Predicted effects of edits to an antibody Fv against a DUF3173 family protein

The surface covered by the antibody Fv on its target, a DUF3173 family protein from Streptococcaceae, comprised two helical stretches and the short loop between them. All structures and binding outcomes described here were computed predictions, and none was measured experimentally.

Target sequence: MIILVDKNDLMQLTGYSKTQSQNLIRRAKEKLVLEGLDWYKNKAIGRVPILAVEEILGYPIRNDTIEDVEKVG

Starting Fv: VH: QVQLVQSGAELKKPGASVKLSCKASGYTFTKYGISWVKQATGQGLEWIGEIDPNYGDTYYNEKFKGRATLTADKSTSTAYMELRSLRSEDSAVYFCARADGRTALDIWGTGTTVTVSS VL: DIQMTQSPSSLSASVGDRVTITCKASDHIHNHLAWYQQKPGQAPRLLISGASNLQTGVPSRFSGSGTGKDYTLTISSLQPEDFATYYCQQDYGDTSTFGGGTKVEIK

Predicted starting complex, target first:
């Protein structure tokens, strides 16, 4: 199952600021485009697979807090 | 020796614009956000906005949206804040500060005093 | 916007006293809370990030606690150099906001 996260989900999961969480979303999208997923070239896409973010961070973030992640409005 | 060096004091008339600079040194400029904070004499701190210098994303306090513009120049490691249509209540010290990624402003500039008077 | 209600607005205390300053957020901020110290004529100094993480170089007499909407800065044994104004800041909402500040005066 693919879990998608946005900026607000990352703020809760990681404790990062909104600026840094948005930065992570952008970096994840760039990574996914380099892997051949052209869908992520779309500027309107604000959700990415959590695994793409975890690969950037170098550690898992979804375990104990995944149920507390709020849906993006 | 991580530091943020801010531009010098400004004296302006109502209706004018001001553009303040904040030059970063001692760290990788594009790795951290830059926030701008206002403090009028004898008053508390008021957040103006923040910029991601790498991607250019900006976030503004609604009170300043439309009058403030945040920019960053990666080649000079300098962040800027332009404030337009100045009023007397804009007289304040303006700080820039580095946002570390854990919702905290860990390095602060010394501030730039802006005085708006007729 | 998430408002931060900081109390008290001022206090006087003696050297060695335990001092407690509180900030209440108008909505949950999920520990996106920082504490700053500011002395006259100076820029603010970061003390605590993430509600409870003591910054390097900050004396261990400073501590932060809280969750949800209610956060506390504690100075366990007030020293003469702690005479300053303290601010909380939330950075979870769309607009970041500071508390109104607490001026700590040494008796």
């Amino acid at each position: 199952m693919i879990i998608l996260v946005d900026k607000n989900d990352l703020m809760q999961l990681t404790g990062y600021s909104k600026t840094q969480s948005q930065n992570l979303i952008r970096r994840a999208k760039e990574k996914l485009v380099l892997e051949g997923l052209d869908w992520y070239k779309n500027k309107a896409i604000g959700r990415v697979p959590i695994l793409a973010v975890e690969e950037i961070l170098g550690y898992p973030i979804r375990n104990d807090t995944i149920e507390d992640v709020e849906k993006v409005g | 020796q991580v530091q943020l060096v801010q531009s010098g004091a400004e004296l302006k008339k109502p209706g004018a614009s001001v553009k303040l600079s904040c030059k970063a040194s001692g760290y990788t400029f594009t790795k951290y956000g830059i926030s701008w904070v206002k403090q009028a004499t004898g008053q508390g701190l008021e957040w103006i906005g923040e910029i991601d210098p790498n991607y250019g994303d900006t976030y503004y306090n609604e009170k300043f949206k439309g009058r403030a513009t945040l920019t960053a120049d990666k080649s000079t490691s300098t962040a800027y804040m332009e404030l337009r249509s100045l009023r007397s209540e804009d007289s304040a010290v303006y700080f820039c500060a580095r946002a570390d990624g854990r919702t905290a402003l860990d390095i602060w500039g010394t501030g730039t005093t802006v005085t708006v008077s007729s | 916007d998430i408002q931060m209600t900081q109390s008290p607005s001022s206090l006087s205390a003696s050297v060695g006293d335990r001092v407690t300053i509180t900030c209440k957020a108008s909505d949950h901020i999920h520990n996106h809370l920082a504490w700053y110290q500011q002395k006259p004529g100076q820029a603010p100094r970061l003390l605590i990030s993430g509600a409870s993480n003591l910054q390097t170089g900050v004396p261990s007499r400073f501590s932060g606690s809280g969750t949800g909407k209610d956060y506390t800065l504690t100075i366990s044994s007030l020293q003469p150099e702690d005479f300053a104004t303290y601010y909380c800041q939330q950075d979870y909402g769309d607009t970041s906001t500071f508390g109104g500040g607490t001026k700590v005066e040494i008796k």

Residues are numbered sequentially along each chain. Antibody residues are marked heavy or light, and unmarked residues belong to the target. In the starting model, the light chain covered M11 and Q12 and formed a salt bridge from light D91 to K18. CDR-H3 followed the loop at Y16 and S17, while CDR-H2 met the helix running from K18 through E30. Each candidate was built on, and compared with, the best design so far, called the baseline.

Candidate 1 combined heavy D52N and heavy G101Y. The aspartate had rested against T19 and hydrogen-bonded to N23, and the glycine had shared a backbone hydrogen bond with S17. The candidate underperformed in silico and was discarded. Both positions kept those contacts and the tyrosine reached Q20, but heavy Y55 lost R27 and heavy Y59 lost T19, which may have outweighed the gain.

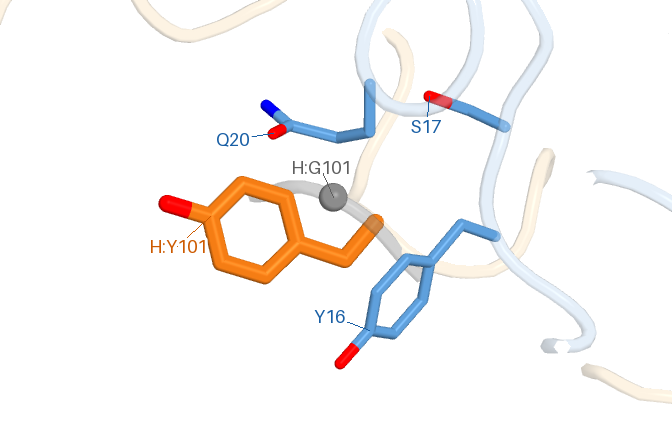
Heavy G101Y, with the old residue in gray, the new in orange, and target Y16, S17 and Q20 in blue. In every panel, a dashed line is a polar contact in that particular model; the discussion ignores those that don't recur across predictions.

Candidate 2 carried heavy Y55I and heavy R102G. The tyrosine had lain across N23, R26, R27 and E30, hydrogen-bonding to E30, while the arginine had contacted Y16 and the T14 backbone. Predicted binding was far weaker, and the baseline stood. The Fv could not be placed reliably, perhaps because both CDR-H2 and CDR-H3 had lost contact surface.

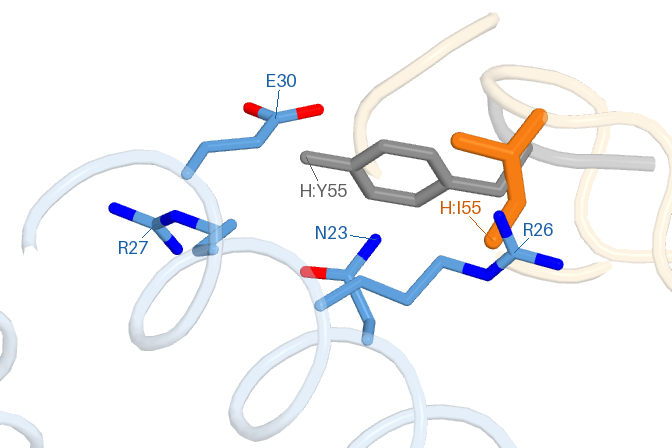
Heavy Y55I, superimposed on the baseline pose, beside target N23, R26, R27 and E30.

In candidate 3, heavy E50N replaced a hydrogen-bond partner of T19, and light Y92W replaced a ring that covered M11 and Q12 and hydrogen-bonded to the latter. The modelled interaction became much weaker, and neither edit was kept. No dependable binding geometry emerged. The shorter asparagine may have failed to reach T19, or the indole may have been too bulky.

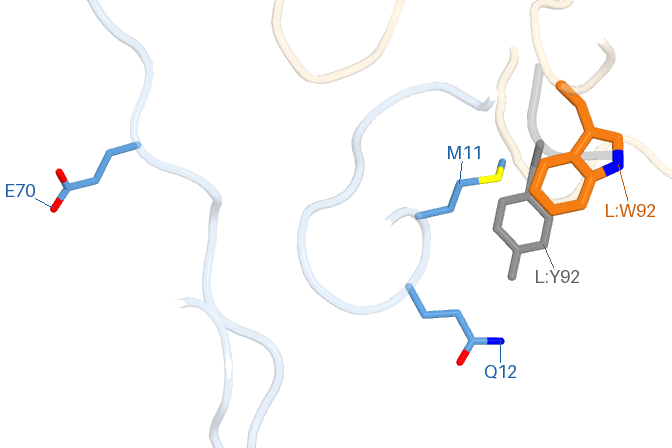
Light Y92W with target M11, Q12 and E70.

Candidate 4 introduced heavy Y55W, at the ring spanning N23 to E30, and heavy R102V, at the arginine against T14 and Y16. It was expected to be a far weaker binder and was dropped. Its placement was uncertain, so contacts offered no explanation, although an aromatic ring at heavy position 55 was evidently not enough in this pairing.

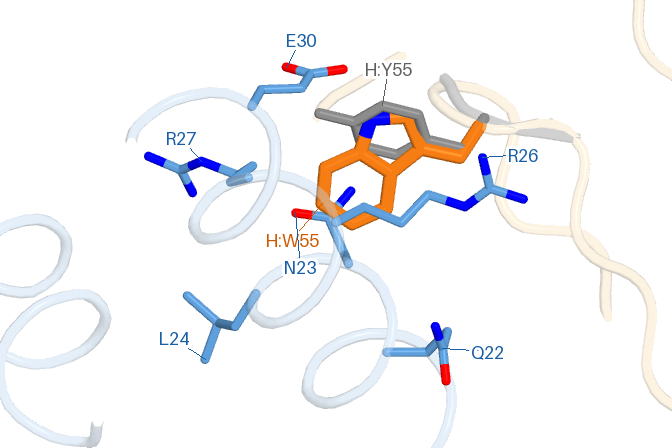
Heavy Y55W, overlaid on the baseline pose, near target N23, R26, R27 and E30.

Candidate 5 paired heavy G101Y with heavy T103G. Both original residues had met S17, the glycine through its backbone and the threonine by packing. This candidate outperformed the starting design in silico and became the baseline. The tyrosine kept the backbone bond and lay against Y16 and Q20, while heavy G103 only grazed S17 and heavy R102 lost its bond to T14. Given candidate 1, the tyrosine's value seemed to depend on context, and the flexible glycine may have helped CDR-H3 accommodate it.

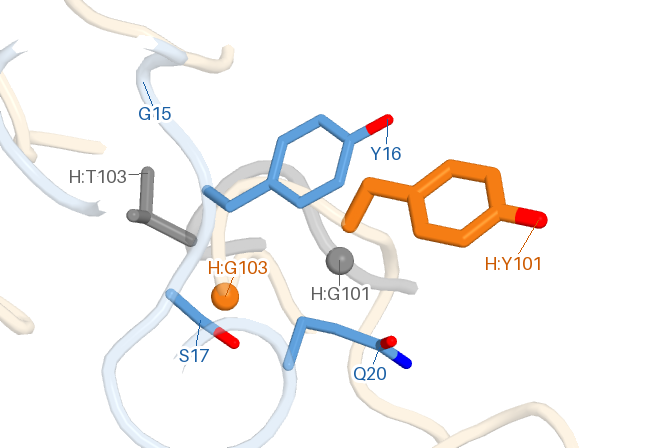
Heavy G101Y and heavy T103G with target G15, Y16, S17 and Q20.

Candidate 6 made heavy Y101F, at the residue contacting Y16, S17 and Q20, and light H30T, at a histidine against Q12. Predicted binding was essentially unchanged, so the baseline remained. Phenylalanine reproduced the tyrosine's contacts, and threonine made no lasting contact. Neither the hydroxyl nor the histidine's packing appeared essential.

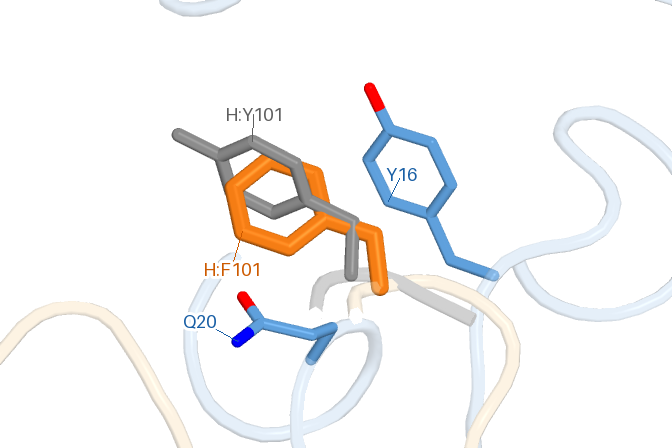
Heavy Y101F beside target Y16 and Q20.

Candidate 7 combined heavy N54E, where the asparagine had only brushed N23, with light Y92F, where the tyrosine had covered M11 and Q12 and hydrogen-bonded to Q12. It was predicted to bind more tightly, and both edits were carried forward. The phenylalanine gave up that bond but nestled against N8, M11 and Q12, and the light G93 backbone gained a hydrogen bond to K7. The glutamate had no persistent partner, and heavy Y55 and heavy Y59 lost R27 and T19, respectively. Better seating of a nonpolar ring beside the methionine was a plausible cause, though neither edit was tested alone.

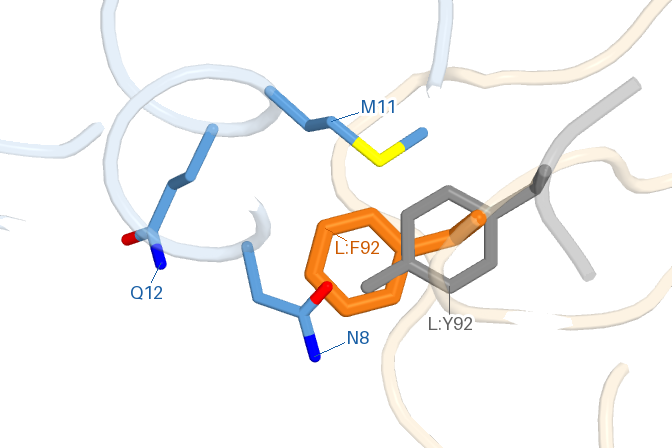
Light Y92F with target N8, M11 and Q12.

Candidate 8 joined heavy D52N, at the aspartate contacting T19 and N23, to light N53T, at a position with no stable target contact. It performed about like the baseline in silico and was not adopted. Heavy N52 preserved both contacts and light T53 stayed unengaged, suggesting that a neutral amide could serve N23 as well as a carboxylate.

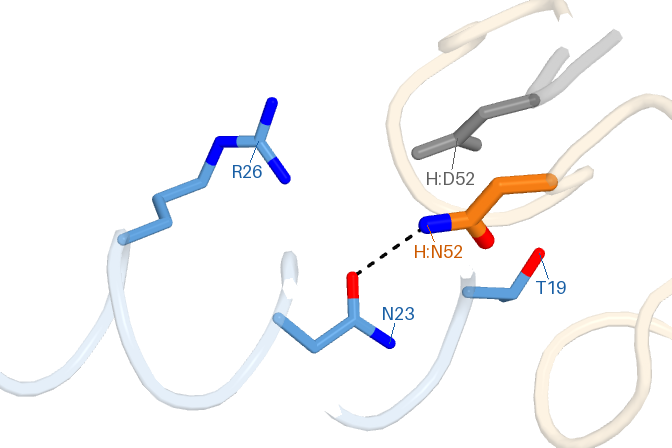
Heavy D52N with target T19, N23 and R26.

In candidate 9, light H28Y altered an unengaged residue, and light F92L removed the ring lying against N8, M11 and Q12. The modelled interaction weakened sharply, and the edits were discarded. Light Y28 found no regular partner, the leucine reached only M11, and the bond from light G93 to K7 disappeared. These losses pointed to the leucine, which probably lacked the breadth to cover this helix face.

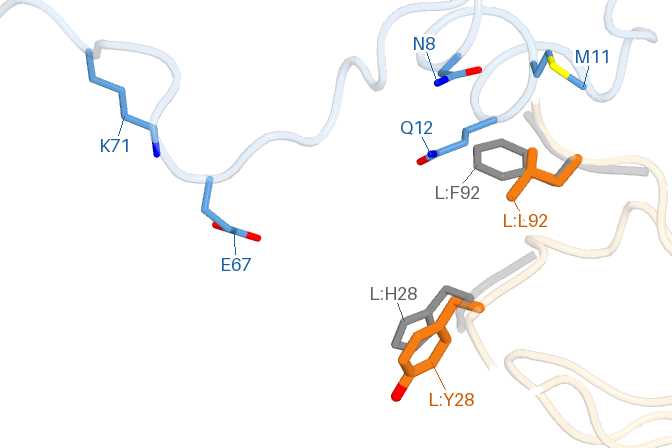
Light F92L and light H28Y with target N8, M11, Q12, E67 and K71.

Candidate 10 replaced three tyrosines through heavy Y55I, heavy Y59R and heavy Y101I. The first had contacted N23 and R26, the second K18, and the third Y16 and S17. It greatly underperformed in silico and was rejected. Heavy I55 retained only R26, while the other two kept their partners. The Fv shifted, however, breaking the salt bridges from light D91 to K18 and light D94 to K7, along with the light G93 bond. Lost ring surface and a positive charge beside K18 may both have contributed.

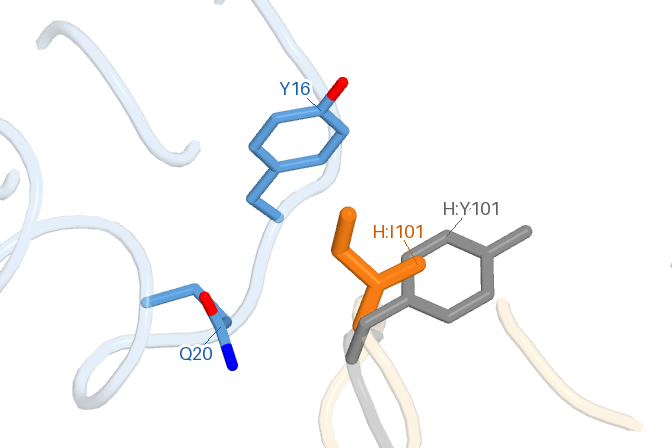
Heavy Y101I near target Y16 and Q20.

Candidate 11 comprised heavy D100Y, heavy Y101W and light H30I. The aspartate had skimmed S17, the tyrosine had engaged Y16 and the S17 backbone, and the histidine had leaned on Q12. Much weaker binding was predicted, leaving the baseline in place. Heavy Y100 and light I30 made only glancing contact. The tryptophan covered G15 and Y16 without the S17 bond, heavy R102 formed a backbone bond with G15, and light G93 released K7. The added bulk may have pushed CDR-H3 out of register with the target loop.

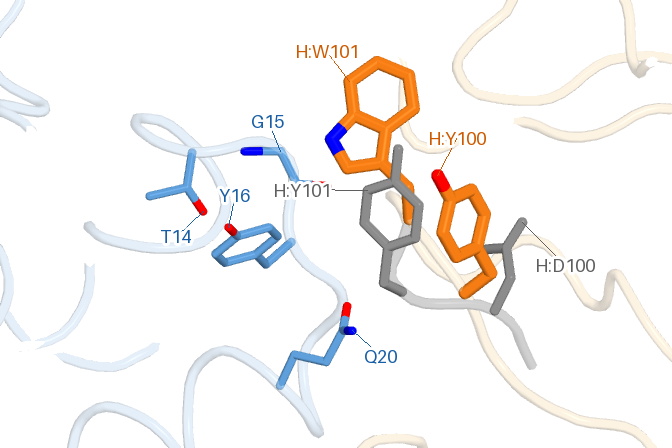
Heavy Y101W and heavy D100Y with target T14, G15, Y16 and Q20.

Candidate 12 combined heavy D52N, at the contact with T19 and N23, and light T95S, at a threonine just touching K18. The modelled interaction held steady, and the baseline was retained. The asparagine again preserved its contacts, and the serine backbone gained a hydrogen bond to K18 without evident net benefit.

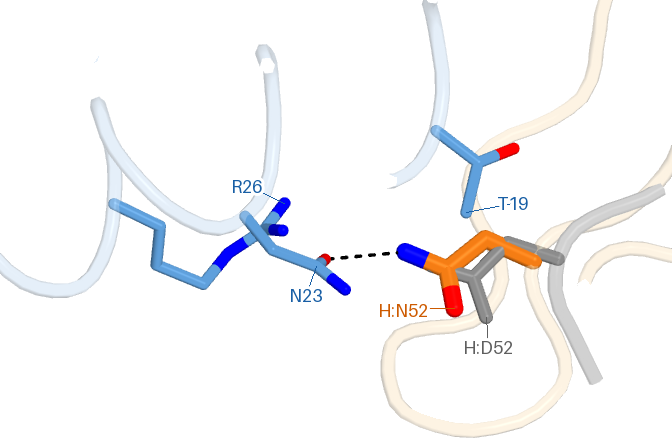
Heavy D52N alongside target T19, N23 and R26.

In candidate 13, heavy D57A replaced the salt-bridge partner of R26, and heavy R102Y replaced an arginine that by then only grazed G15 and S17. It was expected to be a comparable binder and was not kept. The alanine scarcely reached R26, whereas the tyrosine settled against G15 and Y16. Either the new packing offset the lost bridge or neither mattered much.

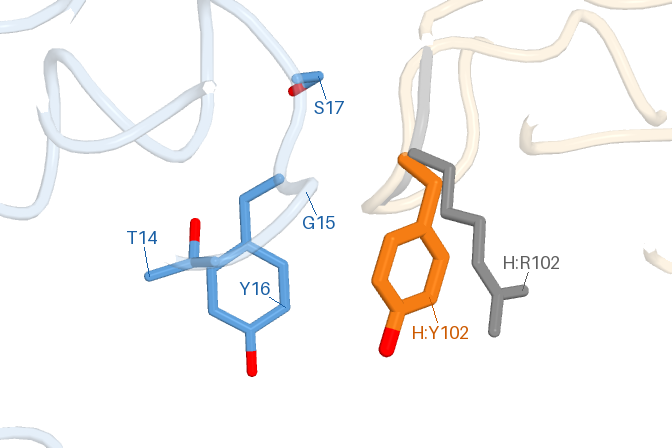
Heavy R102Y with target T14, G15, Y16 and S17.

Candidate 14 carried heavy K31L, heavy Y59W and light H28Y. The lysine backbone had hydrogen-bonded to Q20, the tyrosine had rested on K18, and the histidine had been unengaged. Predicted binding stayed about level, and the baseline was unchanged. The leucine kept the backbone bond, light Y28 remained free, and the tryptophan spread over K18, T19 and Q22, with further contacts appearing nearby. There seemed to be room for a larger ring, but the contacts did not explain why no gain followed.

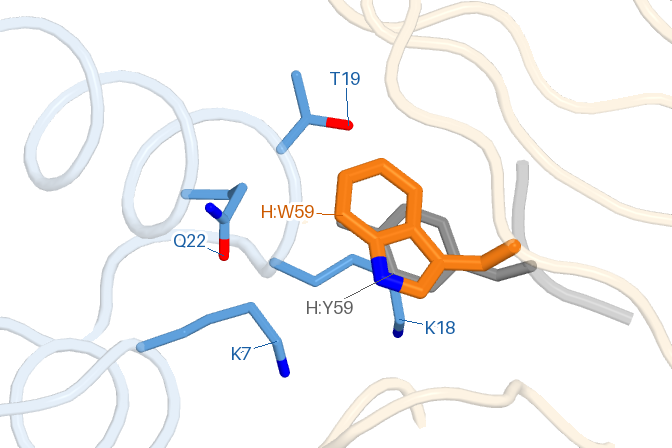
Heavy Y59W with target K7, K18, T19 and Q22.

Candidate 15 changed CDR-H3 through heavy D100L, heavy Y101V and heavy R102Q. The tyrosine had held Y16 and S17, while its neighbors had lightly touched the target loop. The candidate was predicted to bind more weakly and was dropped. The valine kept those contacts and added Q20, the leucine reached K71, and the glutamine made only marginal contacts. Elsewhere, heavy K31 approached the like-charged R27 and light G93 lost K7, which may have cost more than the new packing supplied.

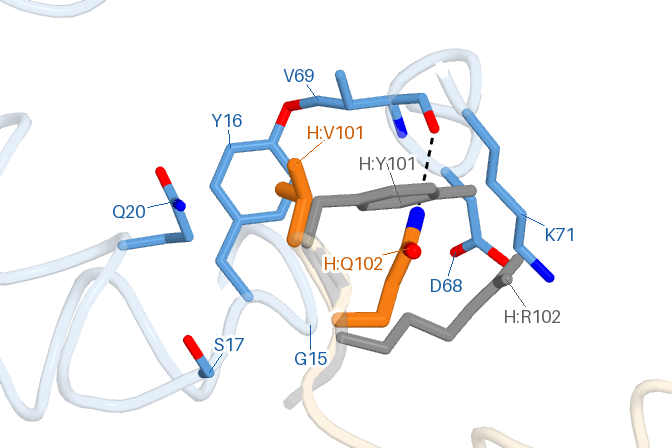
Heavy Y101V and heavy R102Q, with the baseline overlaid on the new pose, near target Y16, S17, Q20, V69 and K71.

Candidate 16 introduced heavy Y55K and heavy Y59R, where one ring had covered N23 and R26 and the other K18. It underperformed by a wide margin in silico and was discarded. No reliable docking arrangement was found. Placing positive side chains opposite R26 and K18 probably added repulsion to the loss of aromatic packing.

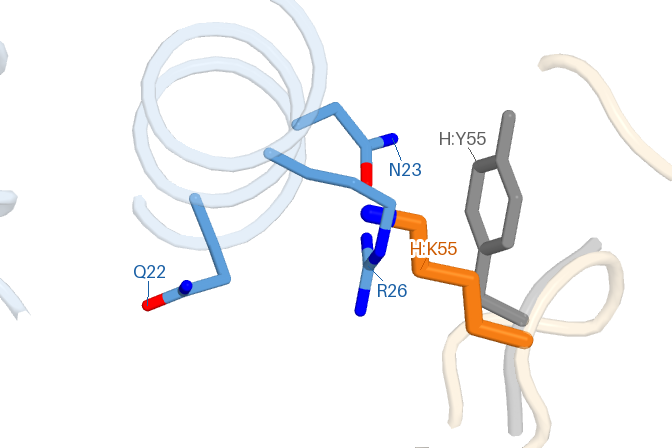
Heavy Y55K, superimposed on the baseline pose, beside target Q22, N23 and R26.

Candidate 17 combined heavy G33A, heavy Y101D and light N53T. Of the old residues, only the tyrosine had consistently touched the target, at Y16 and the S17 backbone. The modelled interaction grew stronger, and all three edits were kept. The alanine now pressed against T19, the aspartate retained the tyrosine's contacts, and light T53 stayed unengaged. The light T95 backbone gained a bond to K18, while heavy K31 lost its bond to Q20. The new methyl group may have filled a small gap beside T19, although its effect was not isolated.

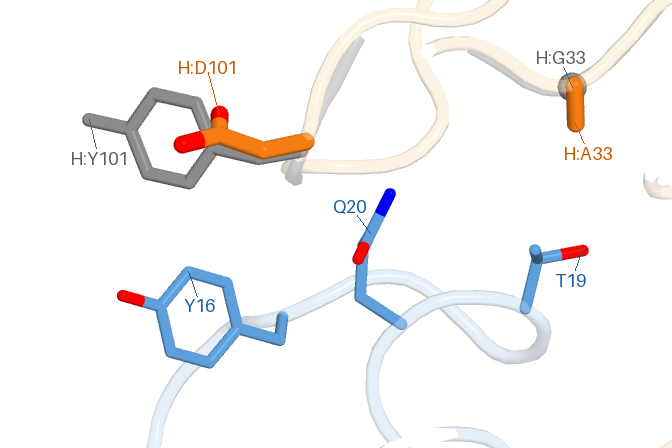
Heavy Y101D and heavy G33A with target Y16, T19 and Q20.

Candidate 17 was the best design overall, with a confidently modelled interface, and was predicted to bind far more tightly than the starting Fv. It differed from the start by heavy G33A, heavy N54E, heavy G101D, heavy T103G, light N53T and light Y92F.

Final Fv: VH: QVQLVQSGAELKKPGASVKLSCKASGYTFTKYAISWVKQATGQGLEWIGEIDPEYGDTYYNEKFKGRATLTADKSTSTAYMELRSLRSEDSAVYFCARADDRGALDIWGTGTTVTVSS VL: DIQMTQSPSSLSASVGDRVTITCKASDHIHNHLAWYQQKPGQAPRLLISGASTLQTGVPSRFSGSGTGKDYTLTISSLQPEDFATYYCQQDFGDTSTFGGGTKVEIK

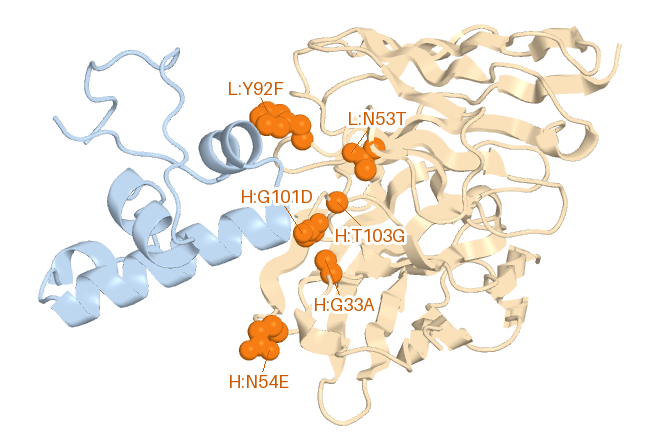
The final complex, with the target in pale blue, the Fv in pale orange, and side chains differing from the start as orange spheres.

Because edits always came in groups, the preferences at single positions remained inferences. On the light chain, the predictions favored phenylalanine at position 92 against N8 and M11, with light D91 and light D94 pairing with K18 and K7 and the CDR-L3 backbone bonding to both lysines. Light H32, never edited, covered M11 and G15. Along the target loop, they favored a backbone bond from heavy position 101 to S17, with glycine at heavy position 103. Tyrosine, phenylalanine and aspartate were all accommodated at heavy position 101, whereas tryptophan and the beta-branched isoleucine and valine appeared only in candidates predicted to bind more weakly.

Against the helix bearing K18, T19, N23 and R26, the predictions favored a small alanine at heavy position 33, hydrogen-bonding side chains at heavy positions 50 and 52, tyrosine at heavy position 55 and an aromatic ring at heavy position 59. The salt bridge from heavy D57 to R26 persisted but appeared replaceable. The predictions disfavored combinations that replaced heavy Y55, put leucine or tryptophan at light position 92, or set positive charges opposite K18 and R26.